Ranking nanobody variants against a Thermoproteus ACT domain-containing protein

The surface that this nanobody covered on its target, an ACT domain-containing protein from Thermoproteus, had three parts: a largely hydrophobic helix at the end of the chain, a face of beta strands, and loops bearing acidic residues. All structures and binding outcomes here were computed predictions, and none was measured in an experiment.

Target sequence: MRGLFERAGEFLDPDPHAEGNLLVIFRDPPGCLARCLELLGIEGMETSDEGGTARYVVIYEEDAVRRFLSVVRPSIPDVEPLARKIASYI

Starting nanobody: EVQLLESGGGLVQPGGSLRLSCAASGFISLLDILSWVRQAPGKGPEWVSGILLLKNRIFYADSVQGRFTISRDNSKNTLYLQMNSLRAEDTAVYYCARASLLQILFDPGENLILSRGQGTLVTVSS

Residues are numbered sequentially along each chain, with no antibody scheme applied. Each design was made from, and compared with, the best one up to that point, called the template.

The first design carried I104→V in the binder's CDR3 loop, where isoleucine lay against K85 and Y89 of the target helix. Set against the template, the variant was predicted to be an equivalent binder. Valine kept the contact with K85 but no longer reached Y89, which suggested that this extra reach mattered little. The template stayed as it was.

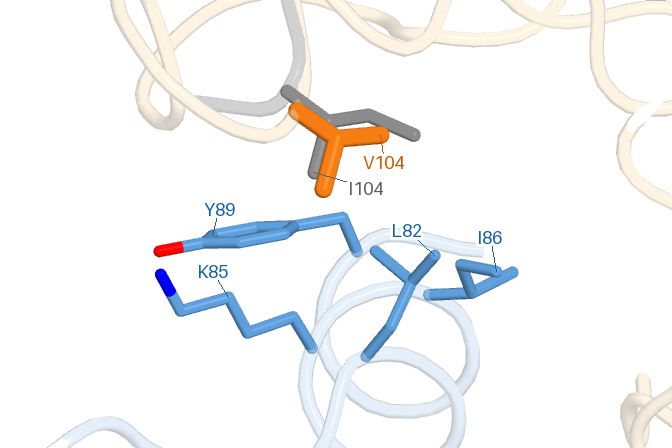
I104→V, with the old side chain in gray, the new one in orange, and target residues L82, K85, I86 and Y89 in blue. These views use one predicted model apiece and draw its polar contacts as dashes; the text follows the consensus of the predictions, so the two can differ.

The mutation A99→R replaced a CDR3 alanine that had no steady contact with the target. The calculations indicated that it disfavored complex formation, and alanine was retained. No reliable pose emerged, so the cause was uncertain, although a long, charged side chain may have been hard to accommodate near the target's I90.

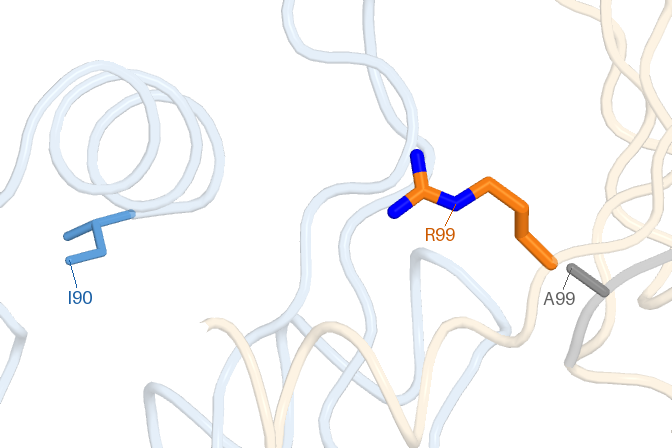
A99→R near target residue I90.

F106→I altered a CDR3 residue whose ring rested on the target's E10, I25, R27 and Y56. In this variant, the binder's modelled hold on the target was weaker, and the mutation was dropped. The nanobody could not be placed with confidence. One plausible reading was that a branched aliphatic group could not cover the strands as a broad ring did.

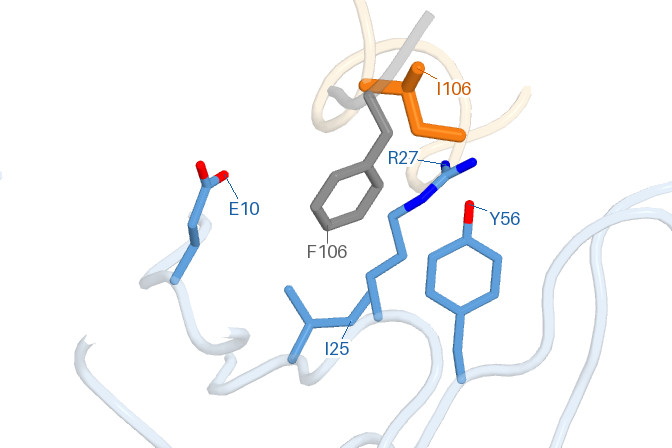
F106→I among target residues E10, I25, R27 and Y56.

Nearby, L102→F changed a leucine that touched the target's I25 and Y56. In comparison to the template, this binder showed a loss of predicted affinity, so leucine stayed. The pose was too uncertain to interpret, but a second ring may have crowded a patch already occupied by the binder's F106.

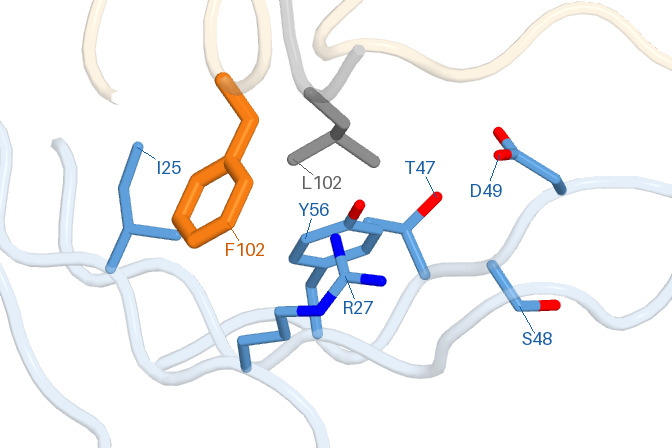
L102→F with target residues including I25, D49 and Y56.

In CDR2, L54→I exchanged a leucine lying against the target's Y60 for its isomer. The computed result was an improvement on the template. Isoleucine still met Y60, while the neighboring binder residue K55 gained contact with target L23 and a hydrogen bond to the Y60 backbone. The binder's R57 lost its hydrogen bond to the backbone of target N21. Branching closer to the main chain may have seated the loop more favorably. This design became the template.

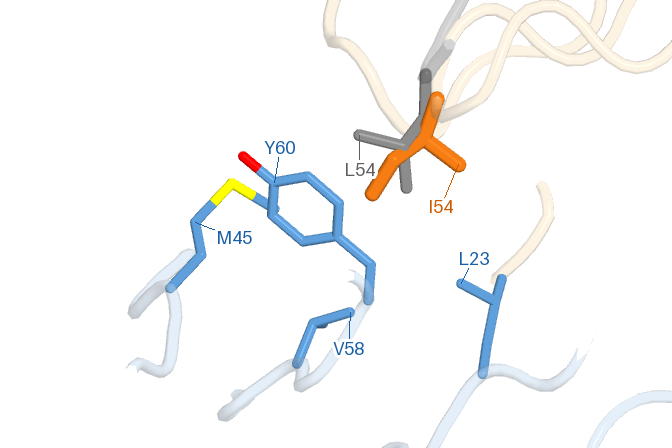
L54→I beside target residues L23, M45, V58 and Y60.

L31→M changed a CDR1 leucine that contacted M45 on a target strand. In silico, affinity improved over the template. Methionine kept that contact and also reached the target's V58, probably because its longer, unbranched chain could extend across the hydrophobic strand surface. The mutation was carried forward.

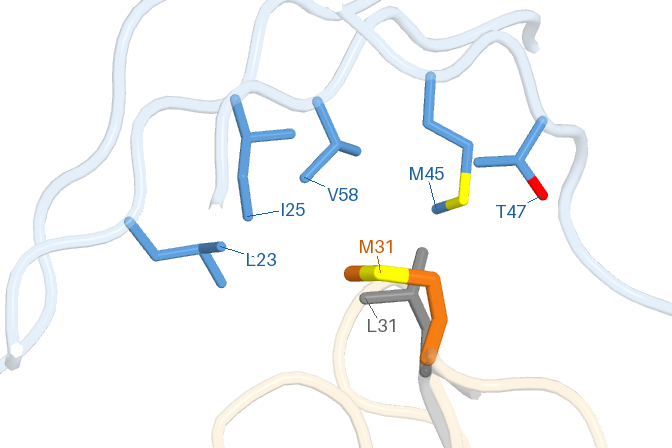
L31→M with target residues including M45, T47 and V58.

The next design combined Q103→R and P108→G in CDR3. The glutamine had lain against target D49 and hydrogen-bonded to the backbone of E50, while the proline had rested on target Y89. Set against the template, the double variant was a stronger predicted binder. Arginine preserved the glutamine's interactions and added a salt bridge to D49, whereas glycine only grazed Y89. In the framework, the binder's P45 gained contact with target I90, and its W47 with target A83. Charge pairing and a more flexible loop could each have helped, but neither mutation was tried alone. Both entered the template.

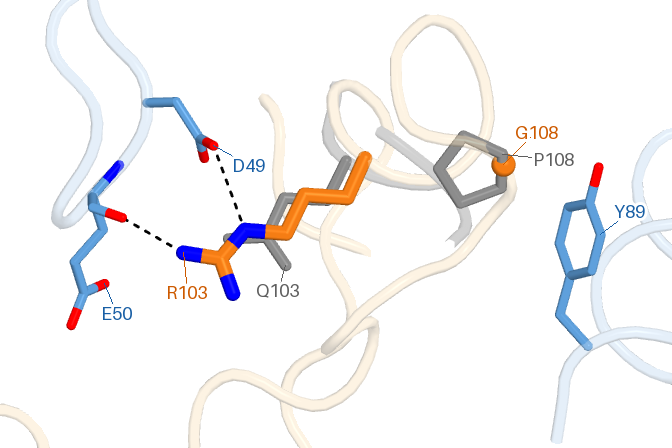
Q103→R and P108→G with target residues D49, E50 and Y89.

R57→D reversed the charge of a CDR2 residue that by then formed a salt bridge with the target's D13. According to the calculations, it strongly disfavored complex formation, and it was discarded. No trustworthy pose was obtained. Repulsion was a likely cause, since aspartate would have faced a stretch of the target carrying both D13 and D15.

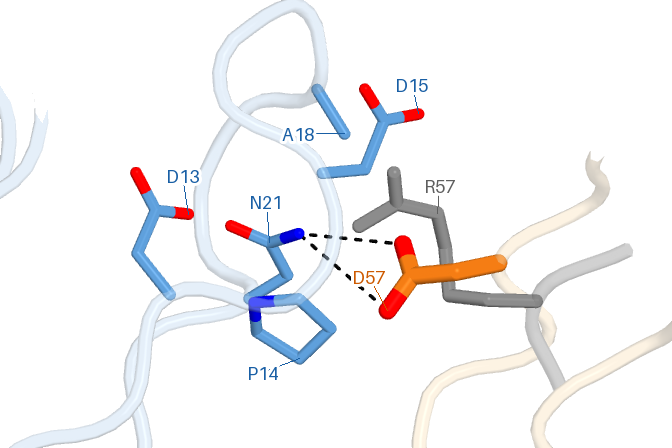
R57→D with target residues including D13, D15 and N21.

I104→Q returned to the isoleucine that lay on the target's K85 and Y89. Here the binder's predicted hold was far weaker, and isoleucine was kept. Glutamine found no steady partner, and the pose shifted. The binder's I33, P45 and W47 lost contacts in and beside the target helix, while its CDR2 picked up target P14 and salt bridges to D15 and E62. Since valine had been tolerated, nonpolar character seemed to matter more than exact size at this position.

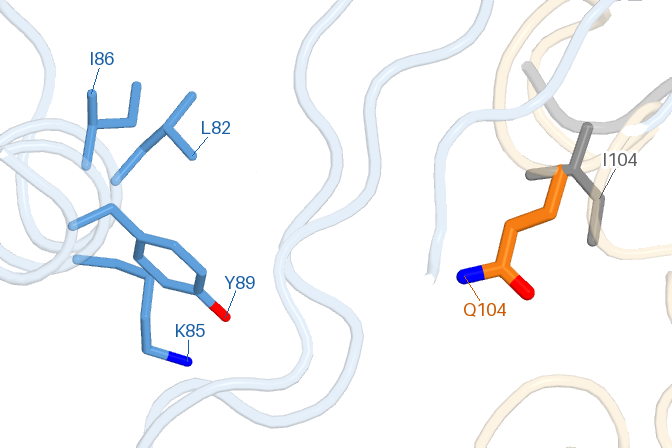
I104→Q against target residues L82, K85, I86 and Y89.

F106→V replaced the phenylalanine that, in this template, covered target I25, R27 and Y56 and hydrogen-bonded to R27 through its own backbone. Compared with the template, the variant lost computed affinity and was set aside. Valine touched target L4, I25 and Y56 but no longer engaged R27. Together with the isoleucine result, this suggested that the site preferred a large, flat ring.

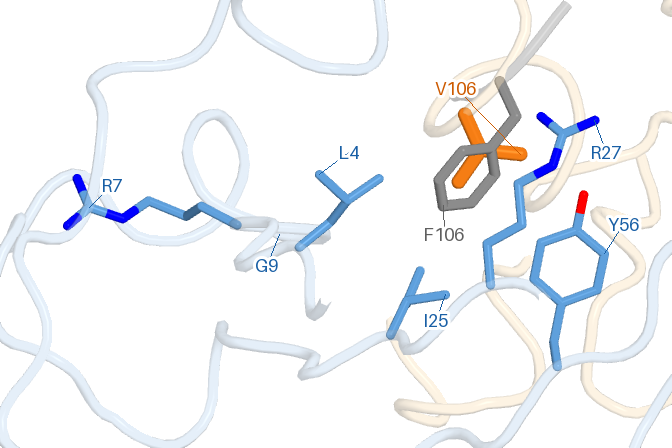
F106→V with target residues including L4, I25, R27 and Y56.

F59→Y added a hydroxyl to a CDR2 ring that sat on the target's L82 and A83. The prediction was essentially no change from the template. Tyrosine kept those contacts, touched target P14 and hydrogen-bonded to its backbone. The new bond may only have repaid the cost of removing water from the hydroxyl. Phenylalanine remained.

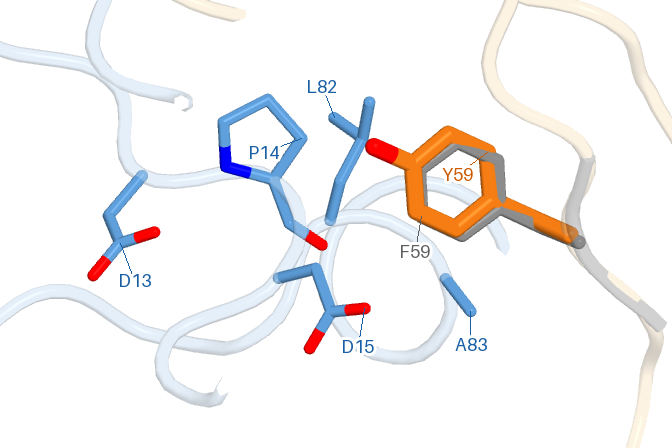
F59→Y with target residues including P14, L82 and A83.

A99→L revisited the CDR3 alanine, which still lacked a steady partner on the target. In silico, this variant's affinity improved over the template. Leucine only brushed target I86 and I90, while the binder's I33 gained contact with target L82 and its P45 lost contact with I90. These small changes did not clearly explain the gain. Leucine may have filled a nonpolar space beside the helix that did not suit arginine. The mutation was carried forward.

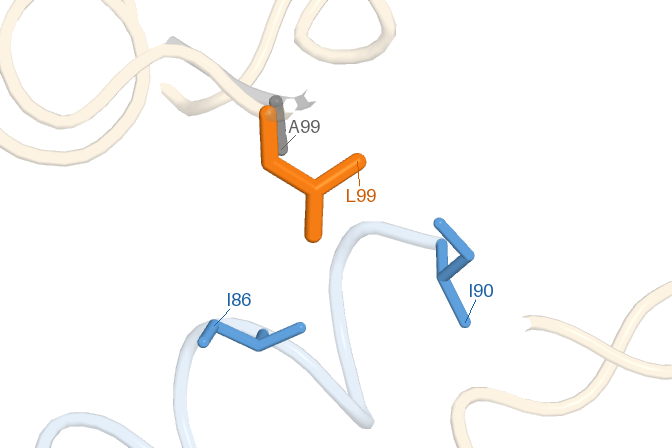
A99→L near target residues I86 and I90.

L114→D changed a CDR3 leucine that lay just within reach of the target's E50. Set against the template, the variant was a weaker predicted binder and was not kept. Aspartate placed a negative charge close to E50, and the binder's I33 and V37 lost their contacts with target L82, I86 and I90, although other contacts appeared. Repulsion between the carboxylates probably contributed.

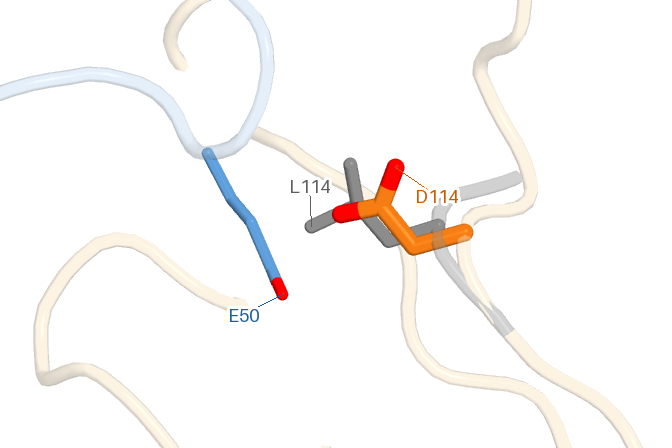
L114→D near target residue E50.

In CDR1, L30→P replaced a leucine in glancing contact with the target's M45 and Y60. The calculations indicated that it was neutral toward complex formation, and the template was unchanged. Proline skimmed only M45. The tolerance of so different a residue suggested that this side chain contributed little.

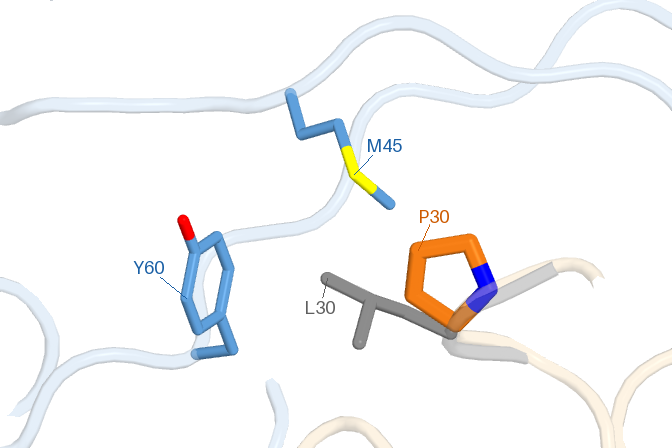
L30→P near target residues M45 and Y60.

Another design paired K55→L in CDR2 with G109→M in CDR3. The lysine had hydrogen-bonded to the backbones of target G20, L22 and Y60 and lain along N21 and L23, while the glycine had scarcely met target Y89. The binder's modelled hold was far weaker, and neither mutation was kept. Leucine touched target P14, N21 and L23 but could not make the hydrogen bonds, methionine had no lasting contact, and the binder's I33 and V37 came away from the helix region. Losing the lysine's amino group was a plausible cause, though the two effects could not be separated.

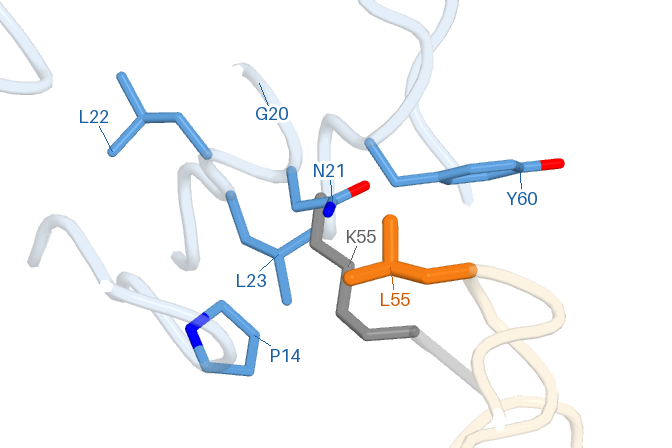
K55→L with target residues including G20, N21, L22, L23 and Y60.

S29→F in CDR1 came together with I113→E in CDR3. The serine had no regular partner, and the isoleucine rested on the target's I90. In comparison to the template, this binder showed a large loss of predicted affinity, and both mutations were dropped. Phenylalanine reached target D49 and E50, while glutamate made no steady contact. A bulky ring against an acidic loop, a charge replacing a hydrophobic contact, or both could have been responsible.

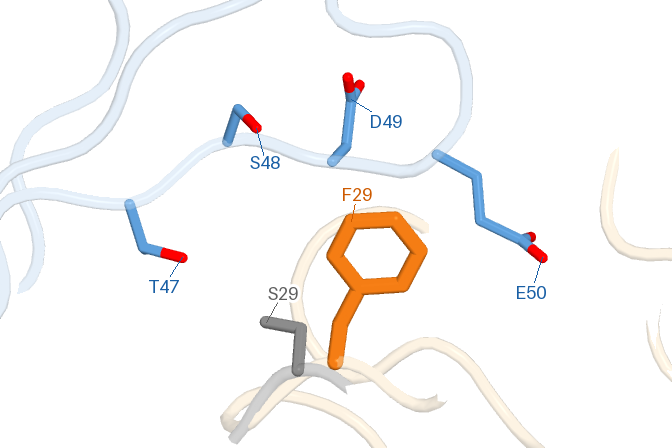
S29→F beside target residues T47, S48, D49 and E50.

R57→Y replaced the CDR2 arginine, which paired with target D13 and hydrogen-bonded to N21. The computed result was about level with the template, so arginine stayed. Tyrosine lay against target P14 and D15 instead. Its packing may have offset the lost salt bridge, which suggested that the trouble with aspartate had gone beyond the loss of a positive charge.

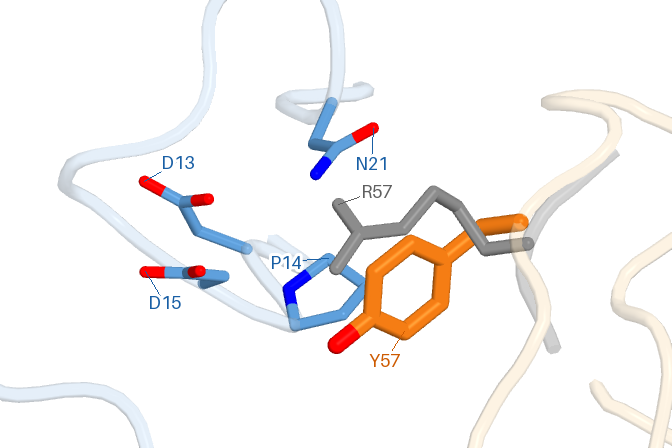
R57→Y with target residues D13, P14, D15 and N21.

The best design of the series was the template completed by A99→L, which also carried L31→M, L54→I, Q103→R and P108→G. It ranked far above the start in predicted binding, and its interface was modelled with confidence.

Final nanobody: EVQLLESGGGLVQPGGSLRLSCAASGFISLMDILSWVRQAPGKGPEWVSGILLIKNRIFYADSVQGRFTISRDNSKNTLYLQMNSLRAEDTAVYYCARLSLLRILFDGGENLILSRGQGTLVTVSS

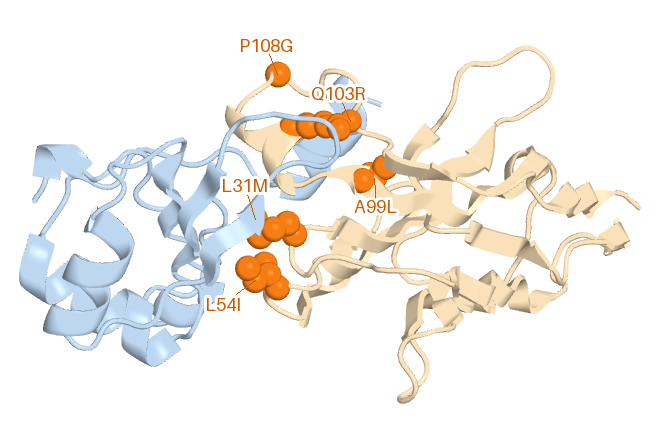
The whole final complex, with the target in pale blue, the binder in pale orange, and side chains that differ from the start as orange spheres.

Along the target's helix and its end, from L82 to I90, the predictions favored a hydrophobic cover. The binder supplied it through I33, V37, W47, L52, F59, I104, L112 and I113, with leucine preferred at 99. Position 104 accepted isoleucine or valine, and 59 accepted phenylalanine or tyrosine. Over the strands and the adjoining Y60, shape appeared to matter more, and the favored binder residues were methionine at 31, isoleucine at 54, leucine at 102 and phenylalanine at 106.

Around these patches, the favored designs matched the target's polar groups. The binder's R98, R103 and D107 paired with target E50, D49 and R27, respectively, its K55 donated hydrogen bonds to the target backbone, and position 57 took arginine or tyrosine. The predictions disfavored acidic residues at 57 and 114, where they faced the target's own negative charges, as well as arginine at 99, glutamine at 104, a ring at 102 and smaller branched side chains at 106. The changes at 55 and 109, and at 29 and 113, were strongly disfavored as pairs.